Student: The target is a plasmid stabilization system protein from the unclassified Parcubacteria group, or possibly one domain of it: MAKWTIILSPLAIGHFNDLQPKQRQIIAHAIDRMHDNPFIGDVKALQGKEWKGRYRKRVGRFRIIFIPYQKILHIKISAIVMRSEQTYW

The starting nanobody, numbered sequentially along its chain, is: EVQLLESGGGLVQPGGSLRLSCAASGRKIRDFNMAWFRQAPGKERELVSEITIIGRITYADSVKGRFTISRDNSKNTLYLQMNSLKPEDTAVYYCNARQNLLGGARHYWGQGTLVTVSS

The two are predicted to dock like this:
């Protein structure tokens, strides 16, 4: 079973380093598991032309936005963002 | 881009300890997968330990339980605590910063620090 190489974009590095310690551990664990298979868990392809080829993995209140490059077994994590928590109030 | 300067090498008896430091400048080490490599005379350079951007740590089997990698992002410094040293640990130790790119990687190297373990 081939392992995936993980690349964090400069933006994703900033997002990761800005996480609170507990969330950073949870997100780090989720990213580490992507070496084996990035598509396990709550993963969906993003819709729309500007998002073609991008996926989101939900981890708690956060989404990991990533691009798999199957031919070279690379995953580029482009962002780690909080799911919009809006009260409709 | 990032400059790396190792220190802390020297002569030590078997069973002794050393702490290597790698001071970085130009860029922050938190932006890289950081590693220690070593090269003994006549041998290929080998990975000793790595700490990735997300904090995953790995060790070569030959050093597990004896060496500890760490980093201090506020001091922009990578460390290697080496305990229970053996003659086979004798090598030049290099600090490495790796930036993964699509289809490859960019590496930055320090000049190395010599560790000699001899009775």
């Amino acid at each position: 079973m081939a392992k995936w190489t993980i690349i964090l974009s400069p933006l994703a590095i900033g997002h990761f380093n800005d996480l609170q310690p507990k969330q950073r551990q949870i997100i780090a664990h989720a990213i580490d598991r992507m070496h084996d298979n990035p598509f396990i868990g709550d993963v969906k392809a993003l819709q729309g032309k500007e998002w073609k080829g991008r996926y989101r993995k939900r981890v708690g209140r956060f989404r990991i936005i990533f691009i798999p490059y199957q031919k070279i077994l690379h995953i580029k994590i482009s962002a780690i963002v909080m799911r919009s928590e809006q009260t409709y109030w | 881009e990032v400059q790396l300067l190792e220190s802390g090498g020297g002569l030590v008896q078997p069973g002794g300890s050393l702490r290597l430091s790698c001071a970085a400048s130009g860029r922050k080490i938190r932006d890289f997968n950081m590693a220690w490599f070593r090269q003994a005379p006549g041998k290929e350079r080998e990975l000793v330990s790595e700490i990735t951007i997300i904090g995953r740590i790995t060790y070569a089997d030959s050093v597990k339980g004896r060496f500890t990698i760490s980093r201090d992002n506020s001091k922009n410094t990578l460390y290697l605590q080496m305990n229970s040293l053996k003659p086979e640990d004798t090598a030049v130790y290099y600090c490495n910063a790796r930036q993964n790119l699509l289809g490859g990687a960019r590496h930055y190297w320090g000049q190395g620090t010599l560790v000699t373990v001899s009775s």

Tutor: Every structure and outcome here is a computer prediction, untested by experiment.

Student: With R30N/I54W, would the binder hold the target more firmly?

Tutor: No, far less firmly, the model predicts. In the starting design, our reference, R30 in CDR1 rests against target N17, and I54 in CDR2 against the target's helical F16, I31 and D32. The variant has no reliable placement, and neither edit can be singled out.

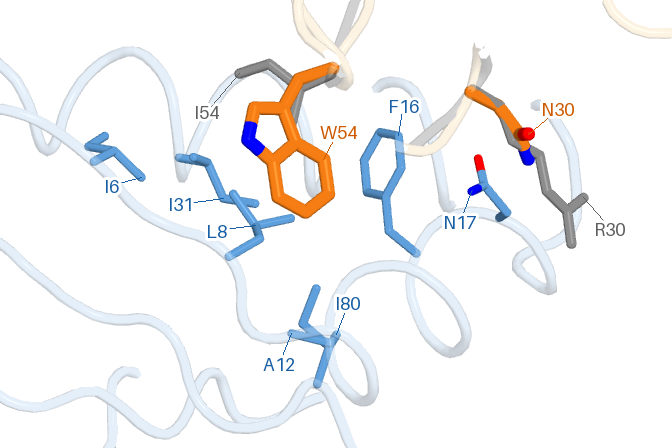
R30N and I54W overlaid on the reference pose near target F16, N17 and I31, with old side chains gray, new ones orange and target residues blue. The close-ups each come from a single predicted structure, whose polar contacts are dashed; the text goes by what most predictions agree on, which may be fewer bonds.

Student: Does R56L/G103R tighten or loosen the modelled complex?

Tutor: It loosens it greatly, leaving the pose uncertain. In the reference, R56 in CDR2 forms a salt bridge with target D32, which uncharged leucine cannot do. The backbone of G103 in CDR3 hydrogen-bonds to target H74, and a long, charged arginine may fit poorly there.

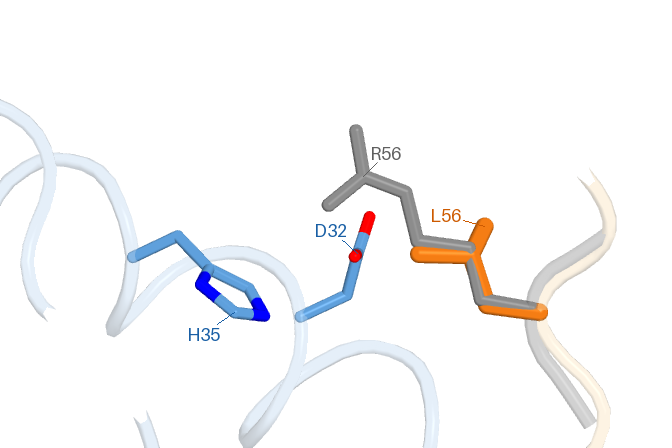
R56L overlaid on the reference pose beside target D32 and H35.

Student: What's the binding outcome of I53Q/R56G/G103A?

Tutor: A large predicted reduction. Binder I53 lies against target I13, whereas polar glutamine only grazes L8, I13 and F16. Binder G56 and A103 keep no stable contact, so the salt bridge and the H74 hydrogen bond both go. Binder I54 also loses target D32, and a new contact from binder N100 to target T5 evidently doesn't compensate.

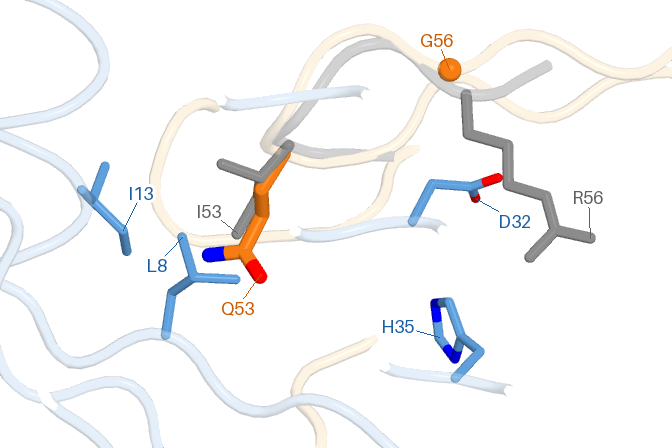
I53Q and R56G with target L8, I13, D32 and H35.

Student: How does R30E/L101F/L102V affect binding strength?

Tutor: Predicted strength falls sharply, and no dependable pose emerges. In the reference's CDR3, L101 only brushes the target, but L102 nestles against the target's strand residues I7, Y69 and H74. Shorter valine may not reach them, though the charge reversal at binder position 30 or the ring at 101 could also matter.

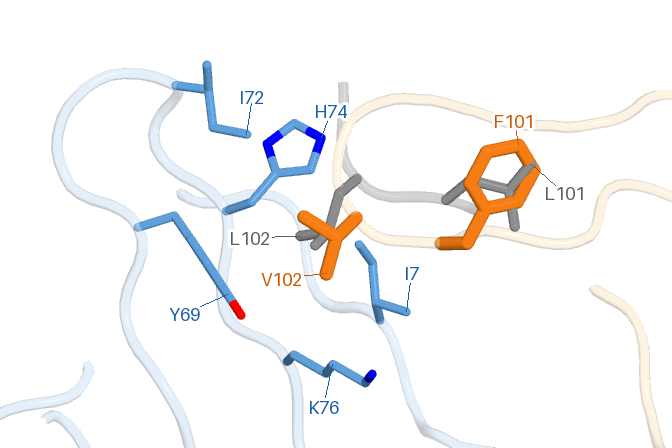
L101F and L102V overlaid on the reference pose near target I7, Y69 and H74.

Student: Does the N100A/L102Y variant hold on more tightly?

Tutor: Seemingly not; its predicted grip is far looser, with no settled position. Binder N100 hydrogen-bonds to the backbone of target I6, which alanine's side chain cannot do, and tyrosine may be too bulky for leucine's place on the strands.

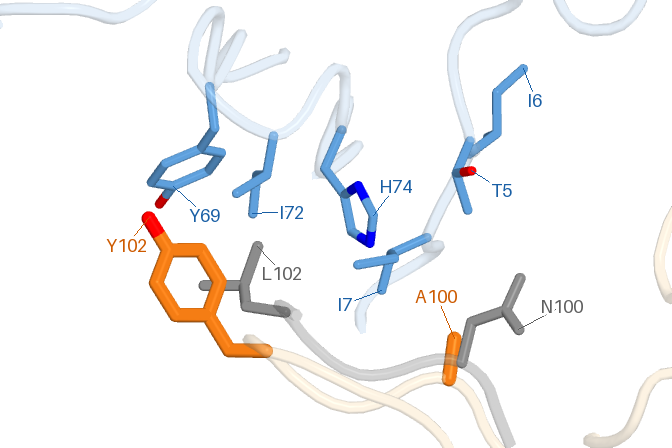
N100A and L102Y overlaid on the reference pose near target I6, I7, Y69 and H74.

Student: Briefly, how does I54R/L101R change binding?

Tutor: It badly erodes predicted binding, and the model cannot place the binder with confidence. Although target D32 is nearby, binder position 54 also faces the greasy F16 and I31, where burying a charge is probably costly. The arginine at 101 may contribute too.

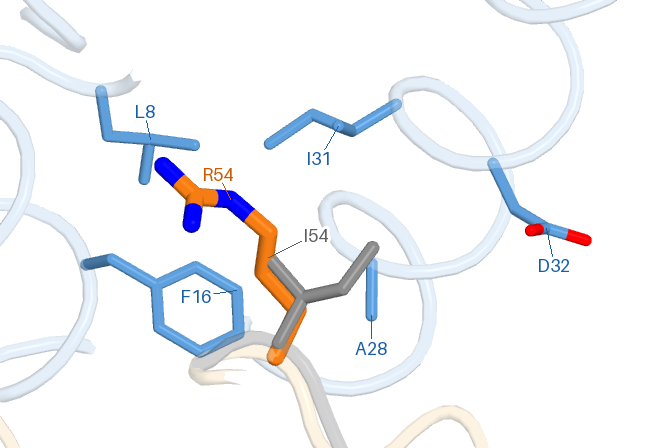
I54R overlaid on the reference pose among target L8, F16, I31 and D32.

Student: Would R30N/D31N give a firmer hold?

Tutor: Yes, a firmer one is predicted, and this becomes the reference. Binder N30 still lies against target N17 and adds a hydrogen bond involving the backbone, while binder N31 skims target I13 as the aspartate did. Compact, neutral residues may suit this helical surface. R30N also appeared in the first variant, so its partner edits evidently matter.

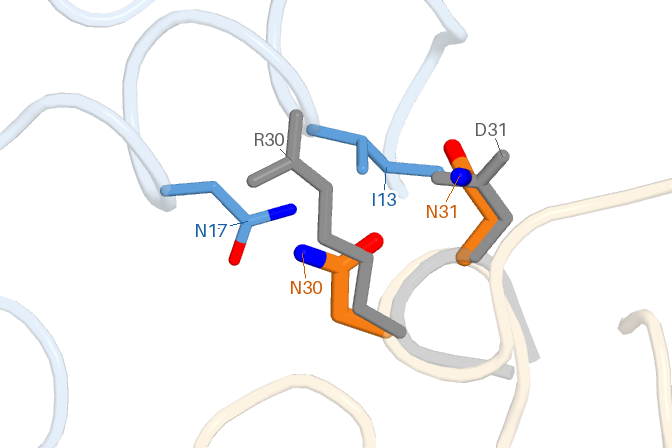
R30N and D31N beside target I13 and N17.

Student: Does R56L/L101H/G104V tighten or loosen the modelled complex?

Tutor: It loosens it severely, and the placement becomes unreliable. Binder L101 and G104 only brush the target near H74, so the obvious loss is again the salt bridge to target D32. Valine could also stiffen CDR3 where glycine allows flexibility.

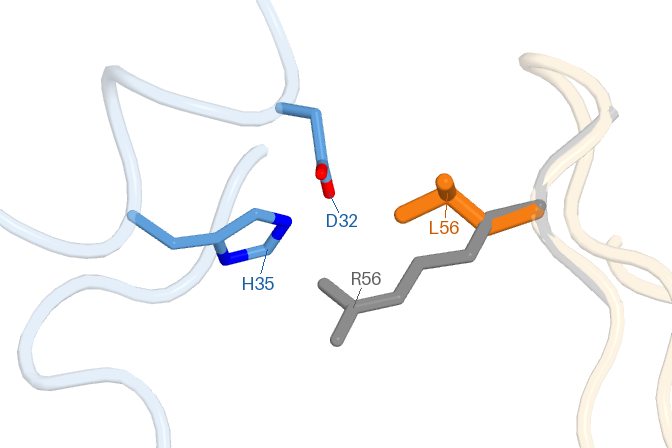
R56L overlaid on the reference pose next to target D32 and H35.

Student: What's the binding outcome of N30R/N31D/N100E?

Tutor: A predicted reduction. With CDR1 back to its starting sequence, R30 only grazes target I13 and N17, losing the hydrogen bond, and binder position 31 still skims I13. Binder E100 trades the bond to target I6 for contact with T5. Undoing the earlier gain plausibly explains at least part of the drop.

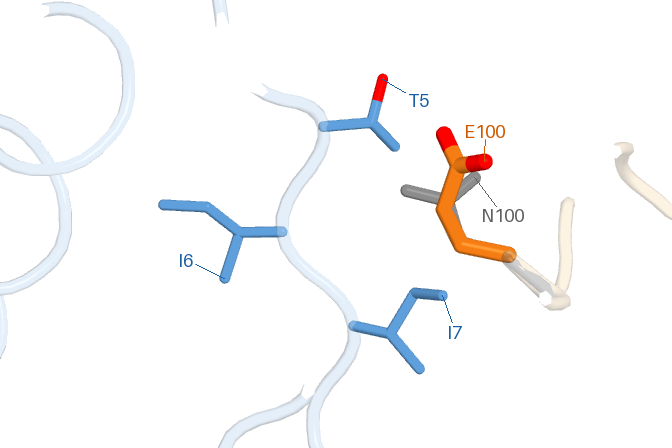
N100E beside target T5, I6 and I7.

Student: What impact does F32Y/I54W/L101E have on binding strength?

Tutor: Predicted strength increases, and this is the new reference. Binder I54 touches target F16, A28, I31 and D32; tryptophan keeps those, reaches the strand residues I6 and L8, and hydrogen-bonds to D32. Its broad ring and NH seem suited to a greasy pocket with an acidic rim. Binder Y32 makes no lasting contact, E101 only grazes the target, and N100 gains contact with target I7.

W54 is the likeliest contributor, but it isn't isolated, and the contacts don't explain why it fares so differently in the first variant.

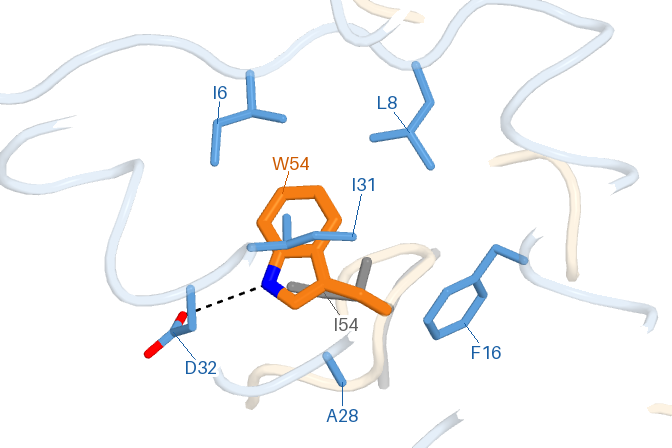
I54W among target I6, L8, F16, A28, I31 and D32.

Student: Does the N31L/W54N/E101V variant hold on more tightly?

Tutor: Seemingly not; the modelled grip slackens drastically, with no trustworthy pose. Binder positions 31 and 101 are peripheral in the reference, so suspicion falls on 54, where a small, polar asparagine would leave much of the hydrophobic pocket empty.

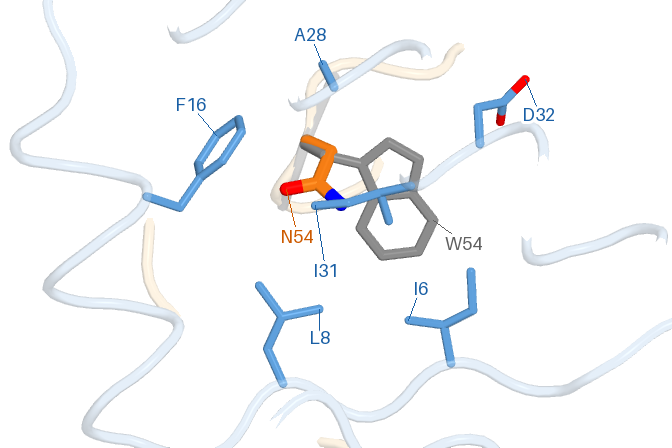
W54N overlaid on the reference pose among target I6, L8, F16, A28, I31 and D32.

Student: What does N33D/N100S/G103N do to binding?

Tutor: It boosts predicted binding, and the variant takes over as the reference. The contacts don't explain why. Binder position 33 has no stable contact before or after, S100 loses the bond to target I6 and merely skims I7, N103 gives up the bond to target H74, and L102 loses target I7. Loop shape might be involved. Those two hydrogen bonds are evidently dispensable here, which makes their loss a weaker explanation for earlier setbacks.

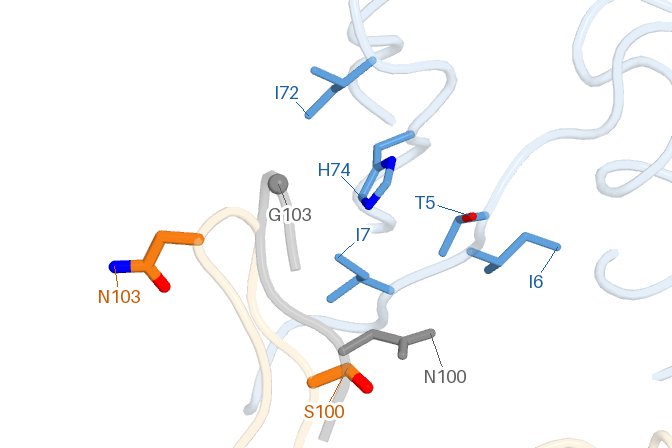
N100S and G103N near target I6, I7 and H74.

Student: With N30D/I53K/R56K, would the binder hold on more firmly?

Tutor: No, the model expects a much weaker hold and finds no convincing placement. Binder position 30, beside target N17, acquires a charge, as does 53, against hydrophobic target I13. Lysine at 56 stays positive but may not reproduce arginine's broad contact with target D32 and H35.

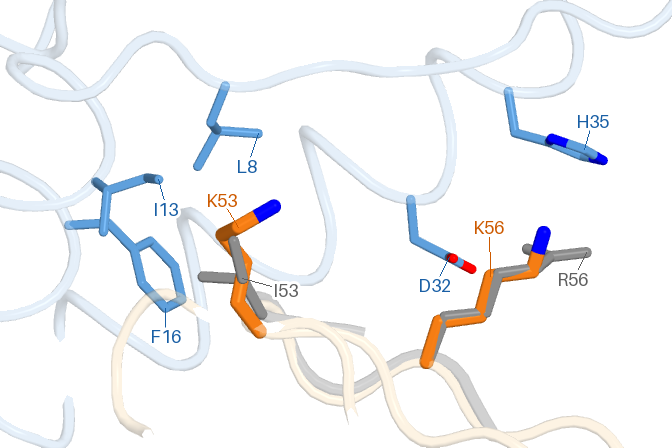
I53K and R56K overlaid on the reference pose near target I13, D32 and H35.

Student: Does W54L/E101Y/L102N tighten or loosen the modelled complex?

Tutor: It loosens it considerably. Binder L54 keeps target L8, F16 and I31 but loses I6, A28 and D32, hydrogen bond included. Binder N102 leaves target Y69 and H74 and only brushes K76, while R56 no longer lies snugly against target D32 and H35. Binder Y101 picks up target P10, apparently too little to offset two weakened hydrophobic anchors.

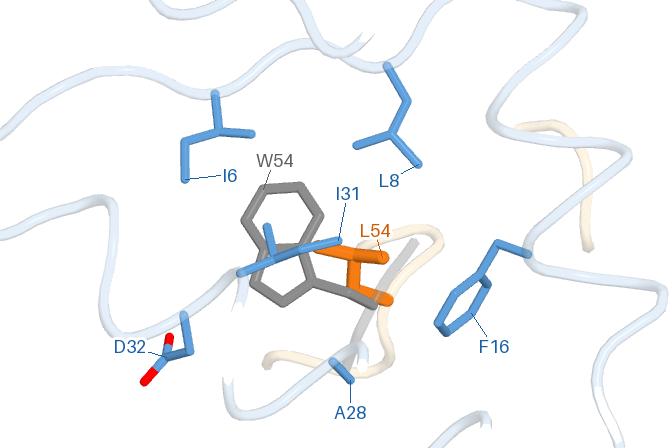
W54L among target I6, L8, F16, A28, I31 and D32.

Student: What's the binding outcome of N30D/I53M/R56L?

Tutor: A steep predicted reduction, with the pose left in doubt. Methionine keeps binder position 53 hydrophobic beside target I13, but leucine again removes the salt bridge to target D32, and aspartate again puts a charge by target N17. Their separate effects are unknown.

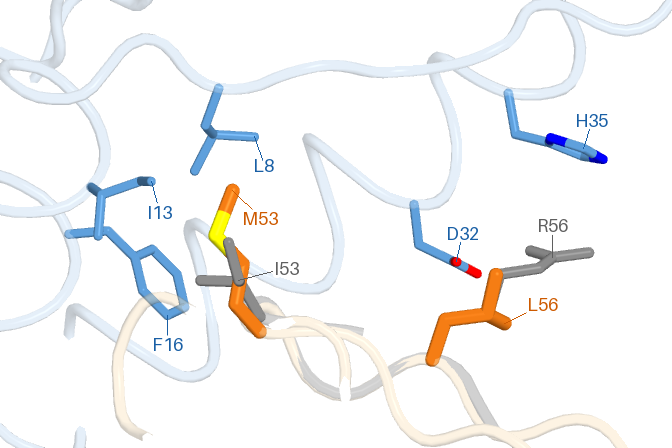
I53M and R56L overlaid on the reference pose near target I13, D32 and H35.

Student: How does W54P/R56Y affect binding strength?

Tutor: Predicted strength decreases, though less drastically. Binder P54 still touches target L8, F16, A28 and I31, and Y56 lies against target D32 and H35. Much of the packing survives, but the contact with target I6 goes, as do both the hydrogen bond and the salt bridge to D32. That suggests shape alone doesn't satisfy this site.

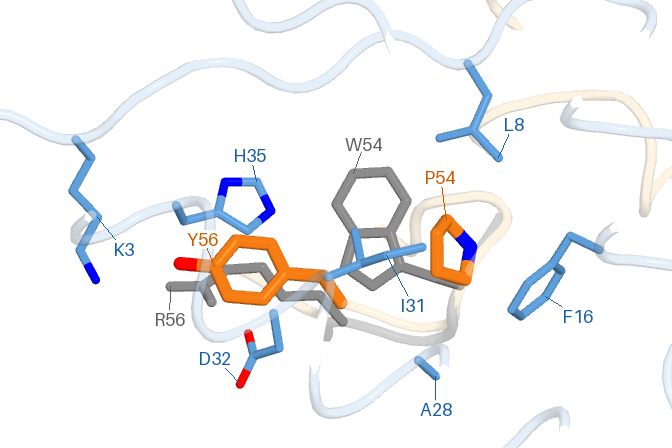
W54P and R56Y with target L8, F16, A28, I31, D32 and H35.

Student: Does the W54L/R56K/S100Y variant hold on more tightly?

Tutor: Seemingly not; its predicted grip is far weaker and its position unresolved. Leucine cannot match tryptophan's reach or its hydrogen bond, and lysine replaces the other partner of target D32. Tyrosine may also crowd target I7, which binder S100 only skims.

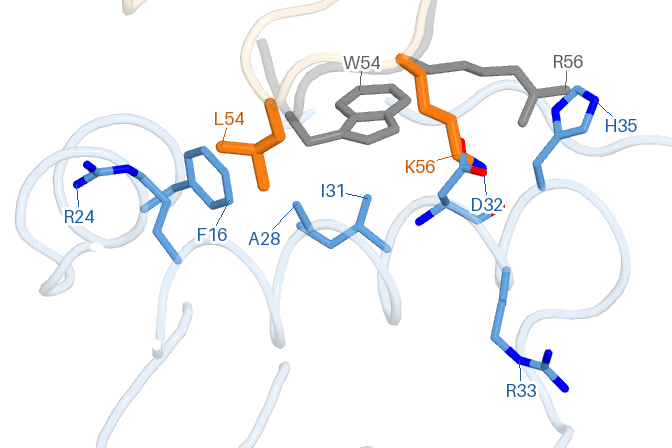
W54L and R56K overlaid on the reference pose near target F16, I31, D32 and H35.

Student: Which design is best overall, and what does this target want?

Tutor: The best carries R30N/D31N, F32Y/I54W/L101E and N33D/N100S/G103N. It is predicted to bind far better than the start, with a confidently modelled interface: EVQLLESGGGLVQPGGSLRLSCAASGRKINNYDMAWFRQAPGKERELVSEITIWGRITYADSVKGRFTISRDNSKNTLYLQMNSLKPEDTAVYYCNARQSELNGARHYWGQGTLVTVSS

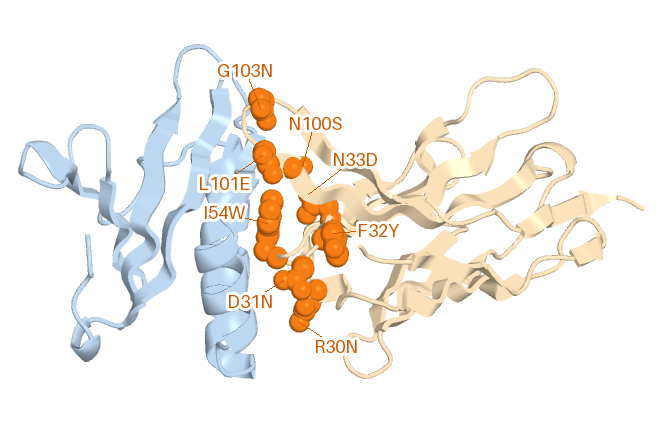
The whole final complex, with the target pale blue, the binder pale orange and side chains that differ from the start as orange spheres.

Tutor: The predictions favor five binder positions as carriers of the interface. Tryptophan at 54 fills the pocket of target I6, L8, F16, A28 and I31 and hydrogen-bonds to D32. Arginine at 56 forms a salt bridge with that same aspartate and rests against H35. Isoleucine at 53 covers target I13, leucine at 102 sits on target Y69 and H74, and neutral asparagine at 30 hydrogen-bonds with target N17. Binder positions 100, 101 and 103 can be polar and need little direct contact.

The predictions disfavor replacing W54 with something smaller or charged, putting polar side chains at 53 or an acid at 30, and swapping out L102 or R56, even the latter for lysine. Since every variant combines edits, these preferences are inferred from patterns and may depend on the surrounding sequence.